# Substitutions in a nanobody against Mesorhizobium TolA

The target is the cell envelope integrity protein TolA from an unclassified Mesorhizobium.

Target sequence: MHWLMVALSLAVSLVTSDYAAGAESASKQKAATYLSDKLVGCWNIPVSDEFVITRVHISLNRDGSLAAPPKILNPATEPQGKRFNDSAVRAITRCAPFTGLAAYLDSYQVWREITVNFDARVMSSSTQQK

Starting nanobody, numbered sequentially rather than by an antibody scheme: QVQLQESGGGLVQAGGSLRLSCTTSGFTLSDYDSSWFRQAPGEEREFVGAIDRYGFYTDYADSVKGRFTISRDNAKNTFYLQMNSLKTEDTAVYYCAAQDPGGNWKEEDVDYWGQGTQVTVSS

Structure prediction before any mutation:
């Protein structure tokens, strides 16, 4: 009789593994915040009257190094847009390896393949906000 | 006095589009992550999507991925939710939200809430 109650307690303990998905989701935002903070320091925004948004797919190893060359998902056809595309790729390669991602390895399956947006209008804000 | 005010809600037919705006004041929007939540009658408030303060990273609920797009214009202290291919199950009160970066994009981590705007999708 007593060993059956101990077995029931062990079964309840095994259910706690379902909460790992929530912890993985929490680490995802922290990894994304780290990446964003690194990229803002590495991006030399082209001077332009018109802004082109560049979307880039990044593949990463566990040590935060690039697993493949960055891939532009919306390649521009105009020279101005190509300059924005190139600036985004240069920012990623300049910042790599993203070594701070080692703090978030529990969410590696999420950030190993990540899409980032380079939008200069977002970046132009803090001195212009009044 | 911190304020977030949603606008652009209303009635729209299924398959249609709607753009929500969140105008902010009393804080520096460029220091905050921006997010949208929604609540249908009798349901808990659910995450719709978020964008980080620099615009590099976005995330969306699976139910809206590919149909909804978040954007922000920090010079106007405003962020947006573009809703395309609307379905009747998108009917809800939509709330804009702001939070310090480095937290989670979850309801409990929100620092400031908007008042909500009704979106109704008719069949």
């Amino acid at each position: 009789m007593h060993w059956l109650m101990v077995a029931l307690s062990l079964a309840v303990s095994l259910v706690t593994s379902d909460y790992a998905a929530g912890a993985e989701s929490a680490s995802k935002q922290k990894a994304a915040t780290y990446l964003s903070d690194k990229l803002v320091g590495c991006w030399n925004i082209p001077v332009s009257d018109e802004f082109v948004i560049t979307r880039v797919h990044i593949s990463l190893n566990r040590d935060g190094s690039l697993a493949a060359p960055p891939k532009i998902l919306n390649p521009a056809t105009e020279p101005q847009g190509k300059r924005f595309n190139d600036s985004a790729v240069r920012a990623i390669t300049r910042c790599a390896p993203f070594t701070g991602l080692a703090a978030y390895l529990d969410s590696y399956q999420v950030w190993r393949e990540i899409t980032v947006n380079f939008d200069a209008r977002v970046m132009s804000s803090s001195t212009q906000q009044k | 006095q911190v304020q977030l005010q949603e606008s652009g809600g209303g009635l729209v037919q299924a398959g249609g589009s709607l753009r929500l705006s969140c105008t902010t004041s009393g804080f520096t929007l460029s220091d905050y992550d921006s997010s949208w939540f929604r609540q249908a009658p009798g349901e808990e408030r659910e995450f719709v999507g978020a964008i980080d303060r620099y615009g590099f990273y976005t995330d969306y609920a699976d139910s809206v991925k590919g149909r909804f797009t978040i954007s922000r214009d920090n010079a106007k202290n405003t962020f947006y939710l573009q809703m395309n291919s609307l379905k009747t199950e998108d009917t809800a009160v939509y709330y804009c939200a702001a939070q310090d970066p480095g937290g989670n994009w979850k309801e409990e981590d929100v620092d400031y809430w908007g008042q909500g705007t009704q979106v109704t999708v008719s069949s």

All structures and binding outcomes here are computed by a model, and none has been measured.

## 1. Y54F

The Y54F variant, altered in CDR2, is predicted to bind worse than the starting nanobody, which remains the working design. The binder's Tyr54 rests against Ser36, Asp37, Val40 and Met123, all in helices of the target. Phenylalanine keeps the ring and lacks only the hydroxyl, yet the model can no longer place the binder with confidence. The hydroxyl may suit the polar edge formed by Ser36 and Asp37, although no specific hydrogen bond accounts for the loss.

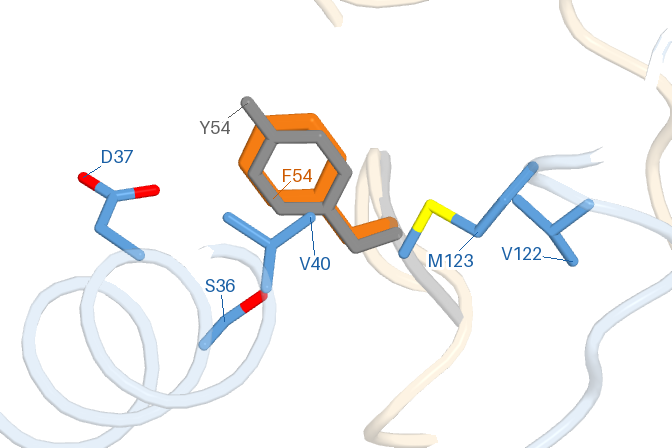
Y54F is shown with the old side chain in gray, the new one in orange, and target residues Ser36, Asp37, Val40, Val122 and Met123 in blue. These views use one predicted model apiece and draw its polar contacts as dashes; the discussion ignores those that don't recur across predictions.

## 2. G55N

G55N is far inferior by the score and is dropped. Gly55 in CDR2 only grazes the target's Asn117 and Val122, but with asparagine there, no reliable complex emerges. Glycine fits tight spaces and adopts backbone angles that most residues resist, and either property could matter here. A residue with little contact is not necessarily free to change.

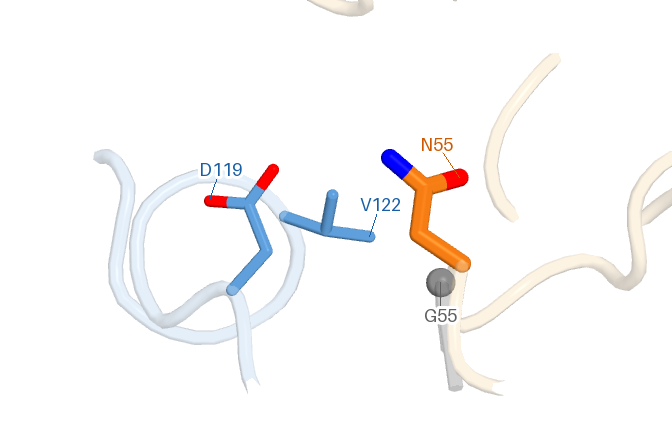
G55N is shown beside target residues Asp119 and Val122.

## 3. P101A

With P101A in CDR3, predicted binding is essentially unchanged, and the working design keeps proline. Pro101 just brushes the target's Thr33, while alanine makes no consistent contact. The binder's Gly103 gains a backbone hydrogen bond to Thr33, but its Arg53 loses a salt bridge to target Asp37 and its Asn104 leaves target Ala26. These changes may roughly cancel.

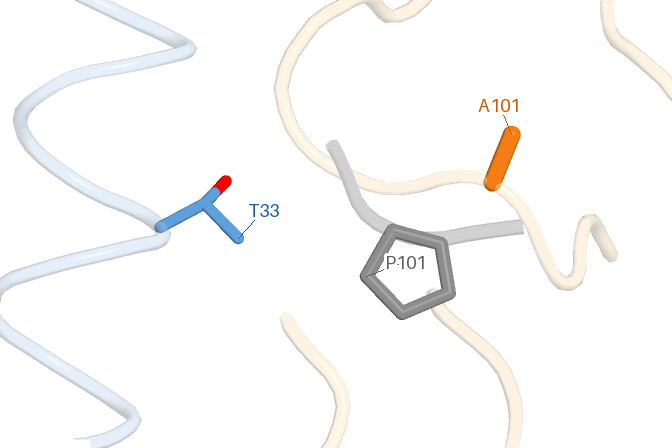
P101A appears next to the target's Thr33.

## 4. R53N

By the model, the R53N variant is far less likely to bind, so arginine stays. Arg53 in CDR2 forms a salt bridge with the target's Asp37, and with asparagine in its place the binding arrangement becomes uncertain. A short, neutral amide probably offers neither the reach nor the charge that this acidic residue favors.

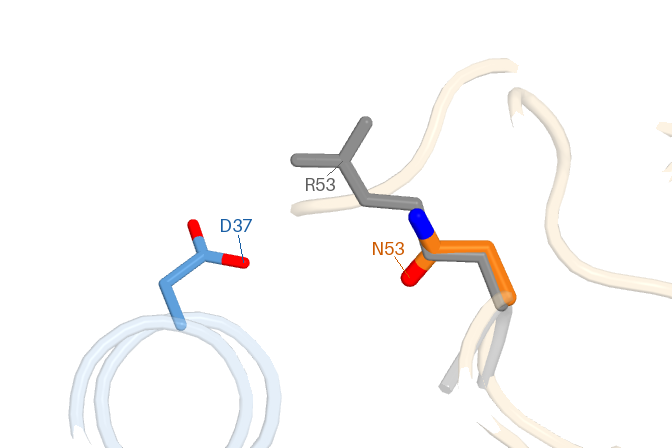
R53N is shown near target Asp37, with the variant overlaid on the earlier design's pose.

## 5. G103S

G103S is predicted to bind better and enters the working design. This CDR3 position has only marginal contact with the target's Gln29, whether it holds glycine or serine. The differences lie elsewhere: the binder's Tyr57 gains packing against target Leu35, Ser36 and Val116, while its Trp105 loses a backbone hydrogen bond to Gln29. Serine restricts the backbone more than glycine does, so it may steady CDR3 in a way that helps CDR2 settle.

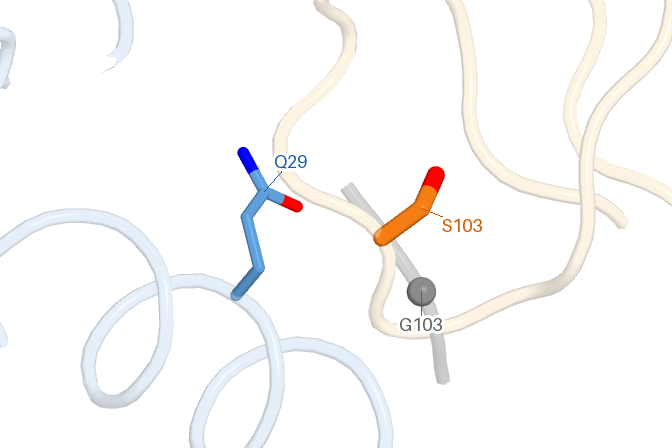
G103S is drawn with the target's Gln29.

## 6. S30Y+F56Q

The double substitution S30Y+F56Q is far inferior by the score, and neither change is kept. Ser30 in CDR1 scarcely meets the target's Ser126. Phe56 in CDR2, however, nestles among target Ser36, Leu39, Val40, Trp43 and Phe118, and its backbone hydrogen-bonds to Asn117 on a target strand.

The variant has no dependable placement. Putting polar glutamine into that largely hydrophobic pocket is the likelier cause, but the bulky tyrosine at position 30 could also contribute.

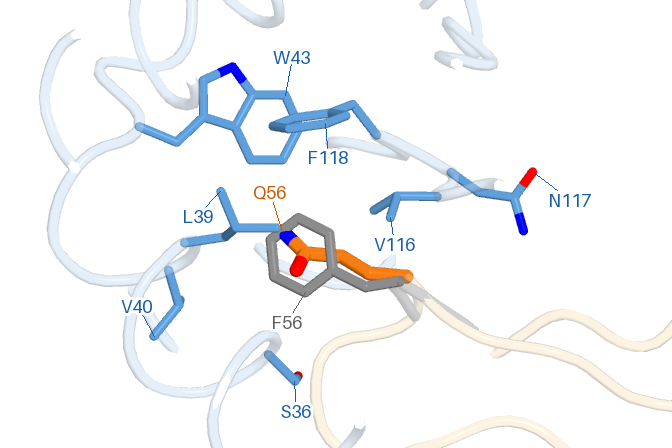
F56Q, overlaid on the earlier design's pose, is shown among target Ser36, Leu39, Val40, Trp43, Asn117 and Phe118.

## 7. S30L+N104Y

The model finds S30L+N104Y more likely to bind, and both substitutions are carried forward. In CDR3, Asn104 hydrogen-bonds to target Ser25 and lies against Ala26, whereas Tyr104 lies against Ala26 and Lys30. An aromatic ring suits alanine's methyl group and the hydrocarbon stretch of lysine. In CDR1, leucine exchanges serine's faint contact with target Ser126 for faint ones with Val122 and Met123.

The binder also shifts. Its Asn74, Gly102 and Ser103 gain backbone hydrogen bonds to target Arg121, Lys30 and Gln29, respectively. Its Phe56 loses a hydrogen bond to Asn117, and its Tyr57 leaves Leu35 and Ser36. This variant cannot separate the two substitutions' contributions.

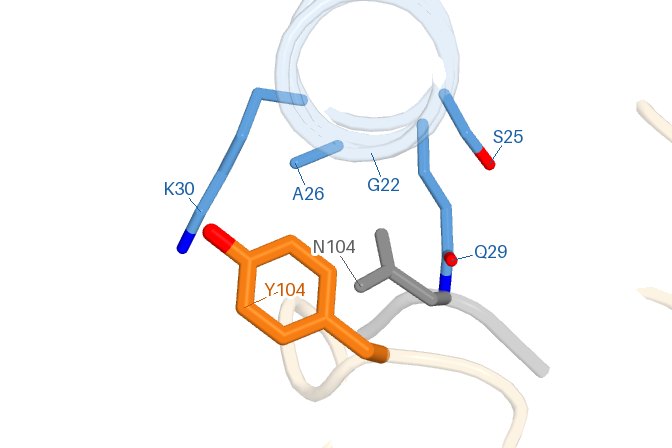
N104Y is shown with target Gly22, Ser25, Ala26, Gln29 and Lys30.

## 8. Y54T+Y104N

Y54T+Y104N is predicted to bind far worse, so the working design retains both tyrosines. The binder's Tyr54 covers target Val40 and Met123, and its Tyr104 covers Ala26 and Lys30. Without them, the model finds no convincing fit. Threonine and asparagine are probably too small to cover the same surfaces, though the loss cannot be assigned to either alone.

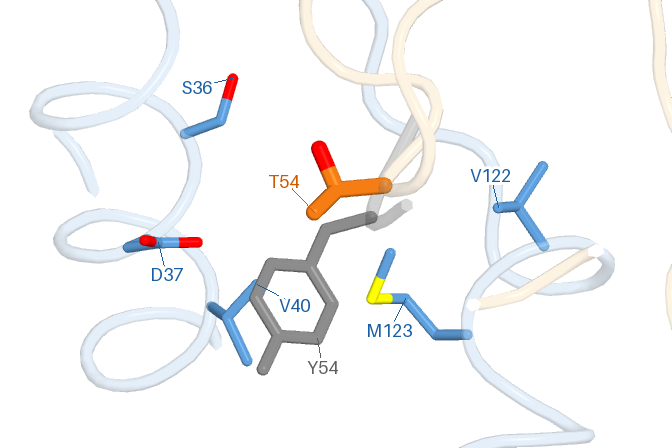
Y54T is shown with target Ser36, Asp37, Val40, Val122 and Met123.

## 9. W105Y

By the score, W105Y is inferior, and tryptophan stays. Trp105 in CDR3 leans on the target's Gln29 and hydrogen-bonds to it through the backbone. Tyrosine preserves the packing without that bond.

Elsewhere, the binder's Asp73 and Asn74 lose their contacts with target Arg121, its Gly102 switches hydrogen-bond partner from Lys30 to Thr33, and its Phe56 regains a bond to Asn117. The larger indole ring may help hold the binder in its shifted position.

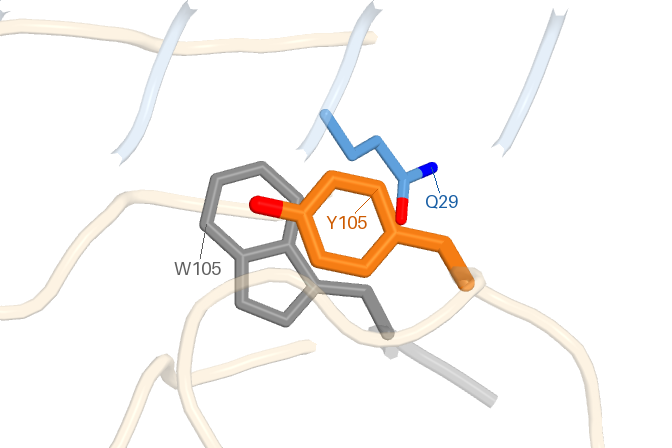
W105Y appears beside the target's Gln29.

## 10. D52S

D52S makes the nanobody less likely to bind, by the model, and is set aside. Asp52 in CDR2 hydrogen-bonds to the target's Ser36, which the shorter serine hardly reaches. The binder's Leu30 gains packing against target Val122, apparently too little to compensate. Being polar seems insufficient here, since the side chain must also extend far enough to meet its partner.

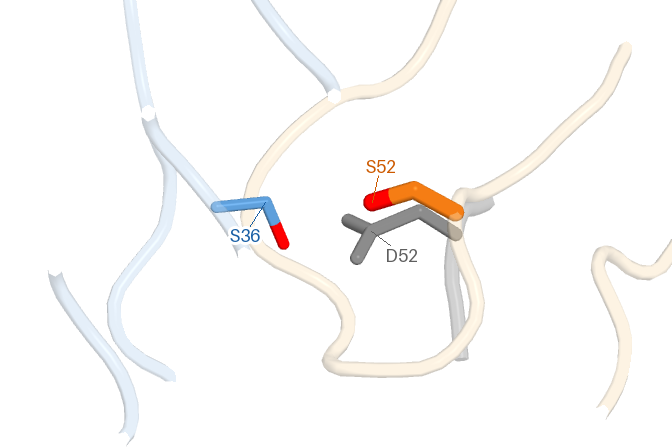
D52S is drawn with the target's Ser36.

## 11. Y104G

Predicted binding is far worse with Y104G, which is not adopted. Removing the side chain abolishes this position's packing against target Ala26 and Lys30, leaving a glancing contact with Gln29. The binder's Asp73 and Asn74 again disengage from target Arg121, and its Gly102 again moves from Lys30 to Thr33.

A new salt bridge between binder Asp59 and target Lys28 does not rescue the variant. Lost packing and a more flexible CDR3 are both plausible costs.

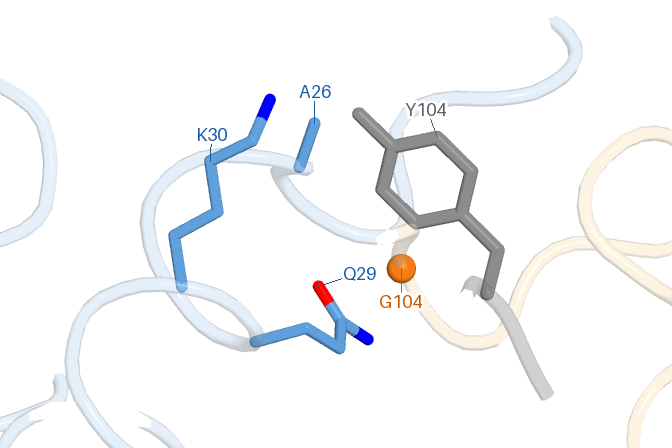
Y104G is shown with target Ala26, Gln29 and Lys30.

## 12. G102K

The G102K variant is superior by the score and becomes the working design. Lys102 in CDR3 keeps the backbone hydrogen bond that glycine makes to the target's Lys30. Its neighbor Ser103 gains a backbone bond to the same residue, while the binder's Asp73 loses contact with target Arg121.

The new lysine shows no salt bridge to the target. As at position 103, replacing glycine may instead favor a loop shape that presents the backbone well.

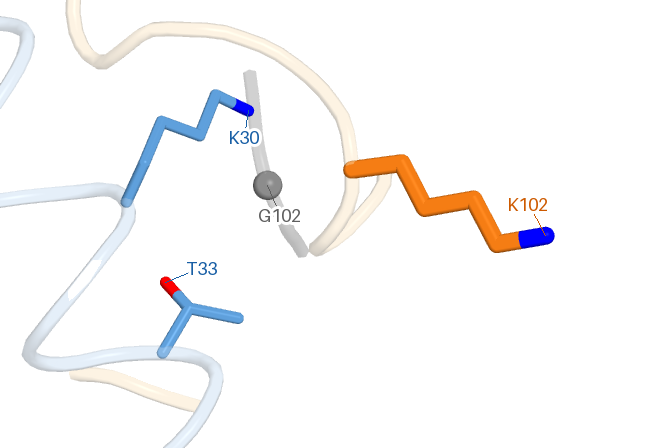
G102K appears with the target's Lys30 and Thr33.

## 13. Y104N

On its own, Y104N is predicted to bind worse, so tyrosine remains. Asparagine hydrogen-bonds to target Lys30 but gives up the ring's packing against Ala26 and Lys30. Backbone bonds from binder Asn74 to target Arg121, and from binder Ser103 to Lys30, also disappear.

Together with the glycine variant, this suggests that covering the helix matters more here than adding a polar contact. Tyr104 therefore has predicted value of its own, while that of Leu30 is unresolved.

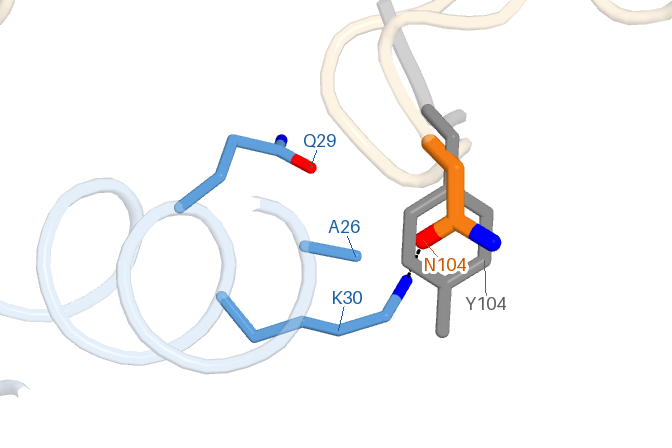
Y104N is drawn beside target Ala26, Gln29 and Lys30.

## 14. Y57P

The model rates Y57P far less likely to bind, and the working design is unchanged. Tyr57 in CDR2 spans Lys28 and Ala32 on a target helix and Ile114 on a target strand. With proline, the binder's position cannot be established confidently. Proline lacks tyrosine's reach, constrains the backbone and removes an amide hydrogen, so it may also distort the segment carrying Phe56.

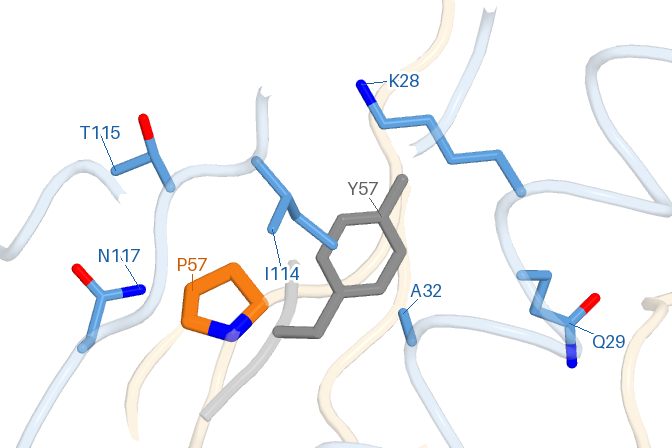
Y57P, overlaid on the earlier design's pose, is shown with target Lys28, Gln29, Ala32, Ile114, Thr115 and Asn117.

## 15. R53Y

R53Y proves far inferior by the score and is discarded. It removes the arginine that pairs with target Asp37, and no trustworthy complex is predicted. Tyrosine is large and can donate a hydrogen bond, but like asparagine it is neutral. The two results point toward positive charge on a long, flexible side chain as the useful feature.

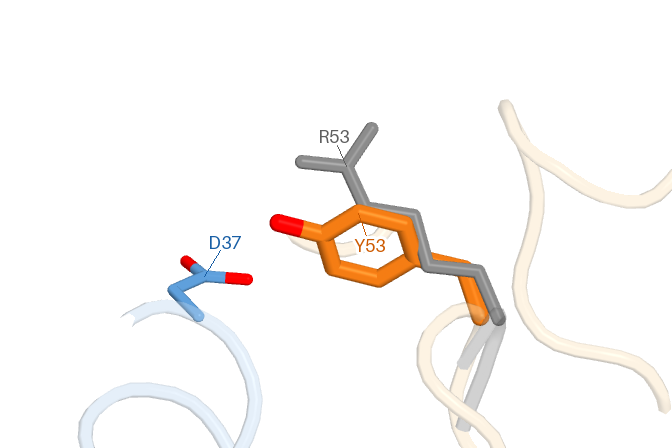
R53Y is shown near target Asp37, with the variant superimposed on the earlier design's pose.

## 16. R53I+F56Y

R53I+F56Y is predicted to bind far worse, and neither substitution is retained. The model is unsure where this variant sits. Isoleucine cannot reproduce the salt bridge to target Asp37, and tyrosine adds a hydroxyl to the ring that lies among target Leu39, Val40, Trp43 and Phe118.

Burying an unpaired hydroxyl is usually costly. However, the other position 53 variants suggest that losing arginine could explain the result alone, so the effect of F56Y remains unknown.

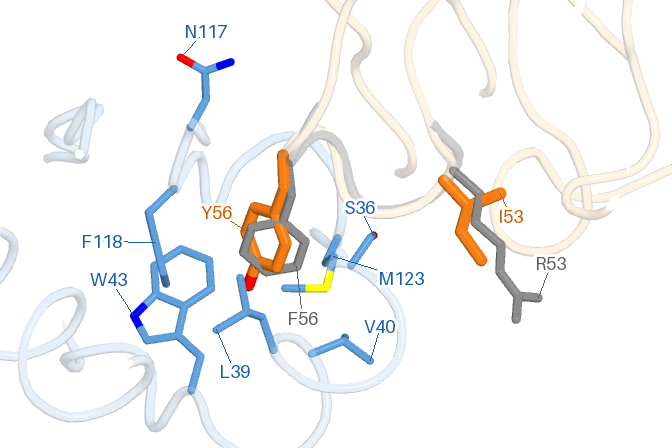
R53I+F56Y, overlaid on the earlier design's pose, is shown with target Ser36, Leu39, Val40, Trp43, Asn117, Phe118 and Met123.

## 17. Y54R

With Y54R, binding is far less likely by the model, so tyrosine is kept. Tyr54 contacts target Val40 and Met123. Arginine retains Val40, adds Ser36 and forms a salt bridge with Asp37, but leaves Met123. The binder's Phe56 and Asn74 also gain hydrogen bonds, to target Asn117 and the Val122 backbone respectively.

These contacts do not readily explain so large a decline. Losing the ring against Met123, or placing another positive charge beside the binder's Arg53, may outweigh the gains.

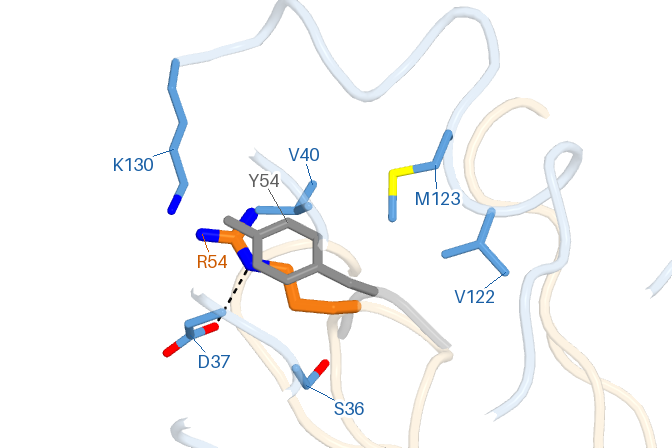
Y54R is shown with target Ser36, Asp37, Val40, Val122, Met123 and Lys130.

## The resulting design and what the predictions favor

The best design overall is variant 12, which carries S30L+G102K+G103S+N104Y. It is predicted to bind far better than the starting nanobody, with a confidently modelled interface.

Final sequence: QVQLQESGGGLVQAGGSLRLSCTTSGFTLLDYDSSWFRQAPGEEREFVGAIDRYGFYTDYADSVKGRFTISRDNAKNTFYLQMNSLKTEDTAVYYCAAQDPKSYWKEEDVDYWGQGTQVTVSS

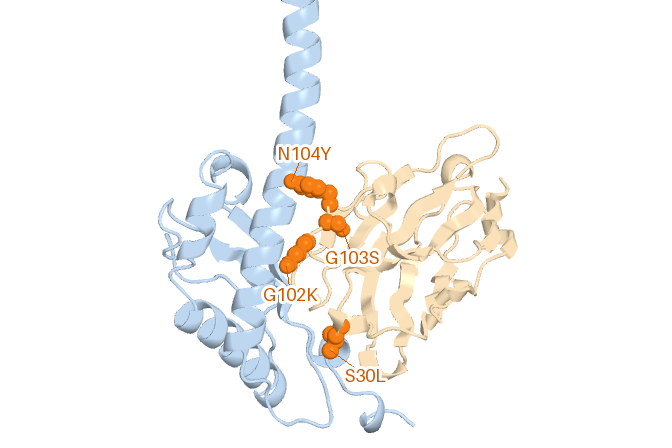
The whole final complex is shown with the target in pale blue, the binder in pale orange, and side chains that differ from the start as orange spheres.

The predictions favor a binder anchored through CDR2. Phe56 occupies the target's hydrophobic pocket around Leu39, Val40, Trp43 and Phe118 and pairs with the Asn117 backbone, although it is never substituted alone. Tyrosine is preferred at binder position 54, against target Val40 and Met123, and at position 57, across Lys28, Ala32 and Ile114. Position 52 favors a hydrogen-bond acceptor that reaches target Ser36, position 53 a long, positive side chain for Asp37, and position 55 glycine.

In CDR3, the model prefers large aromatic residues along the target helix, with Tyr104 against Ala26 and Lys30, and Trp105 against Gln29. Lysine at 102 and serine at 103 are favored over glycine, and both bond to that helix through their backbones. At the periphery, the binder's Leu30 and framework residues Arg72 and Asn74 meet the target stretch from Arg121 to Ser124, though their individual contributions are untested.

The predictions argue against neutralizing binder position 53, enlarging position 55, putting proline at 57, or shrinking the side chains at 52, 104 and 105. They also disfavor every replacement tried for Tyr54, even one that offers a new salt bridge.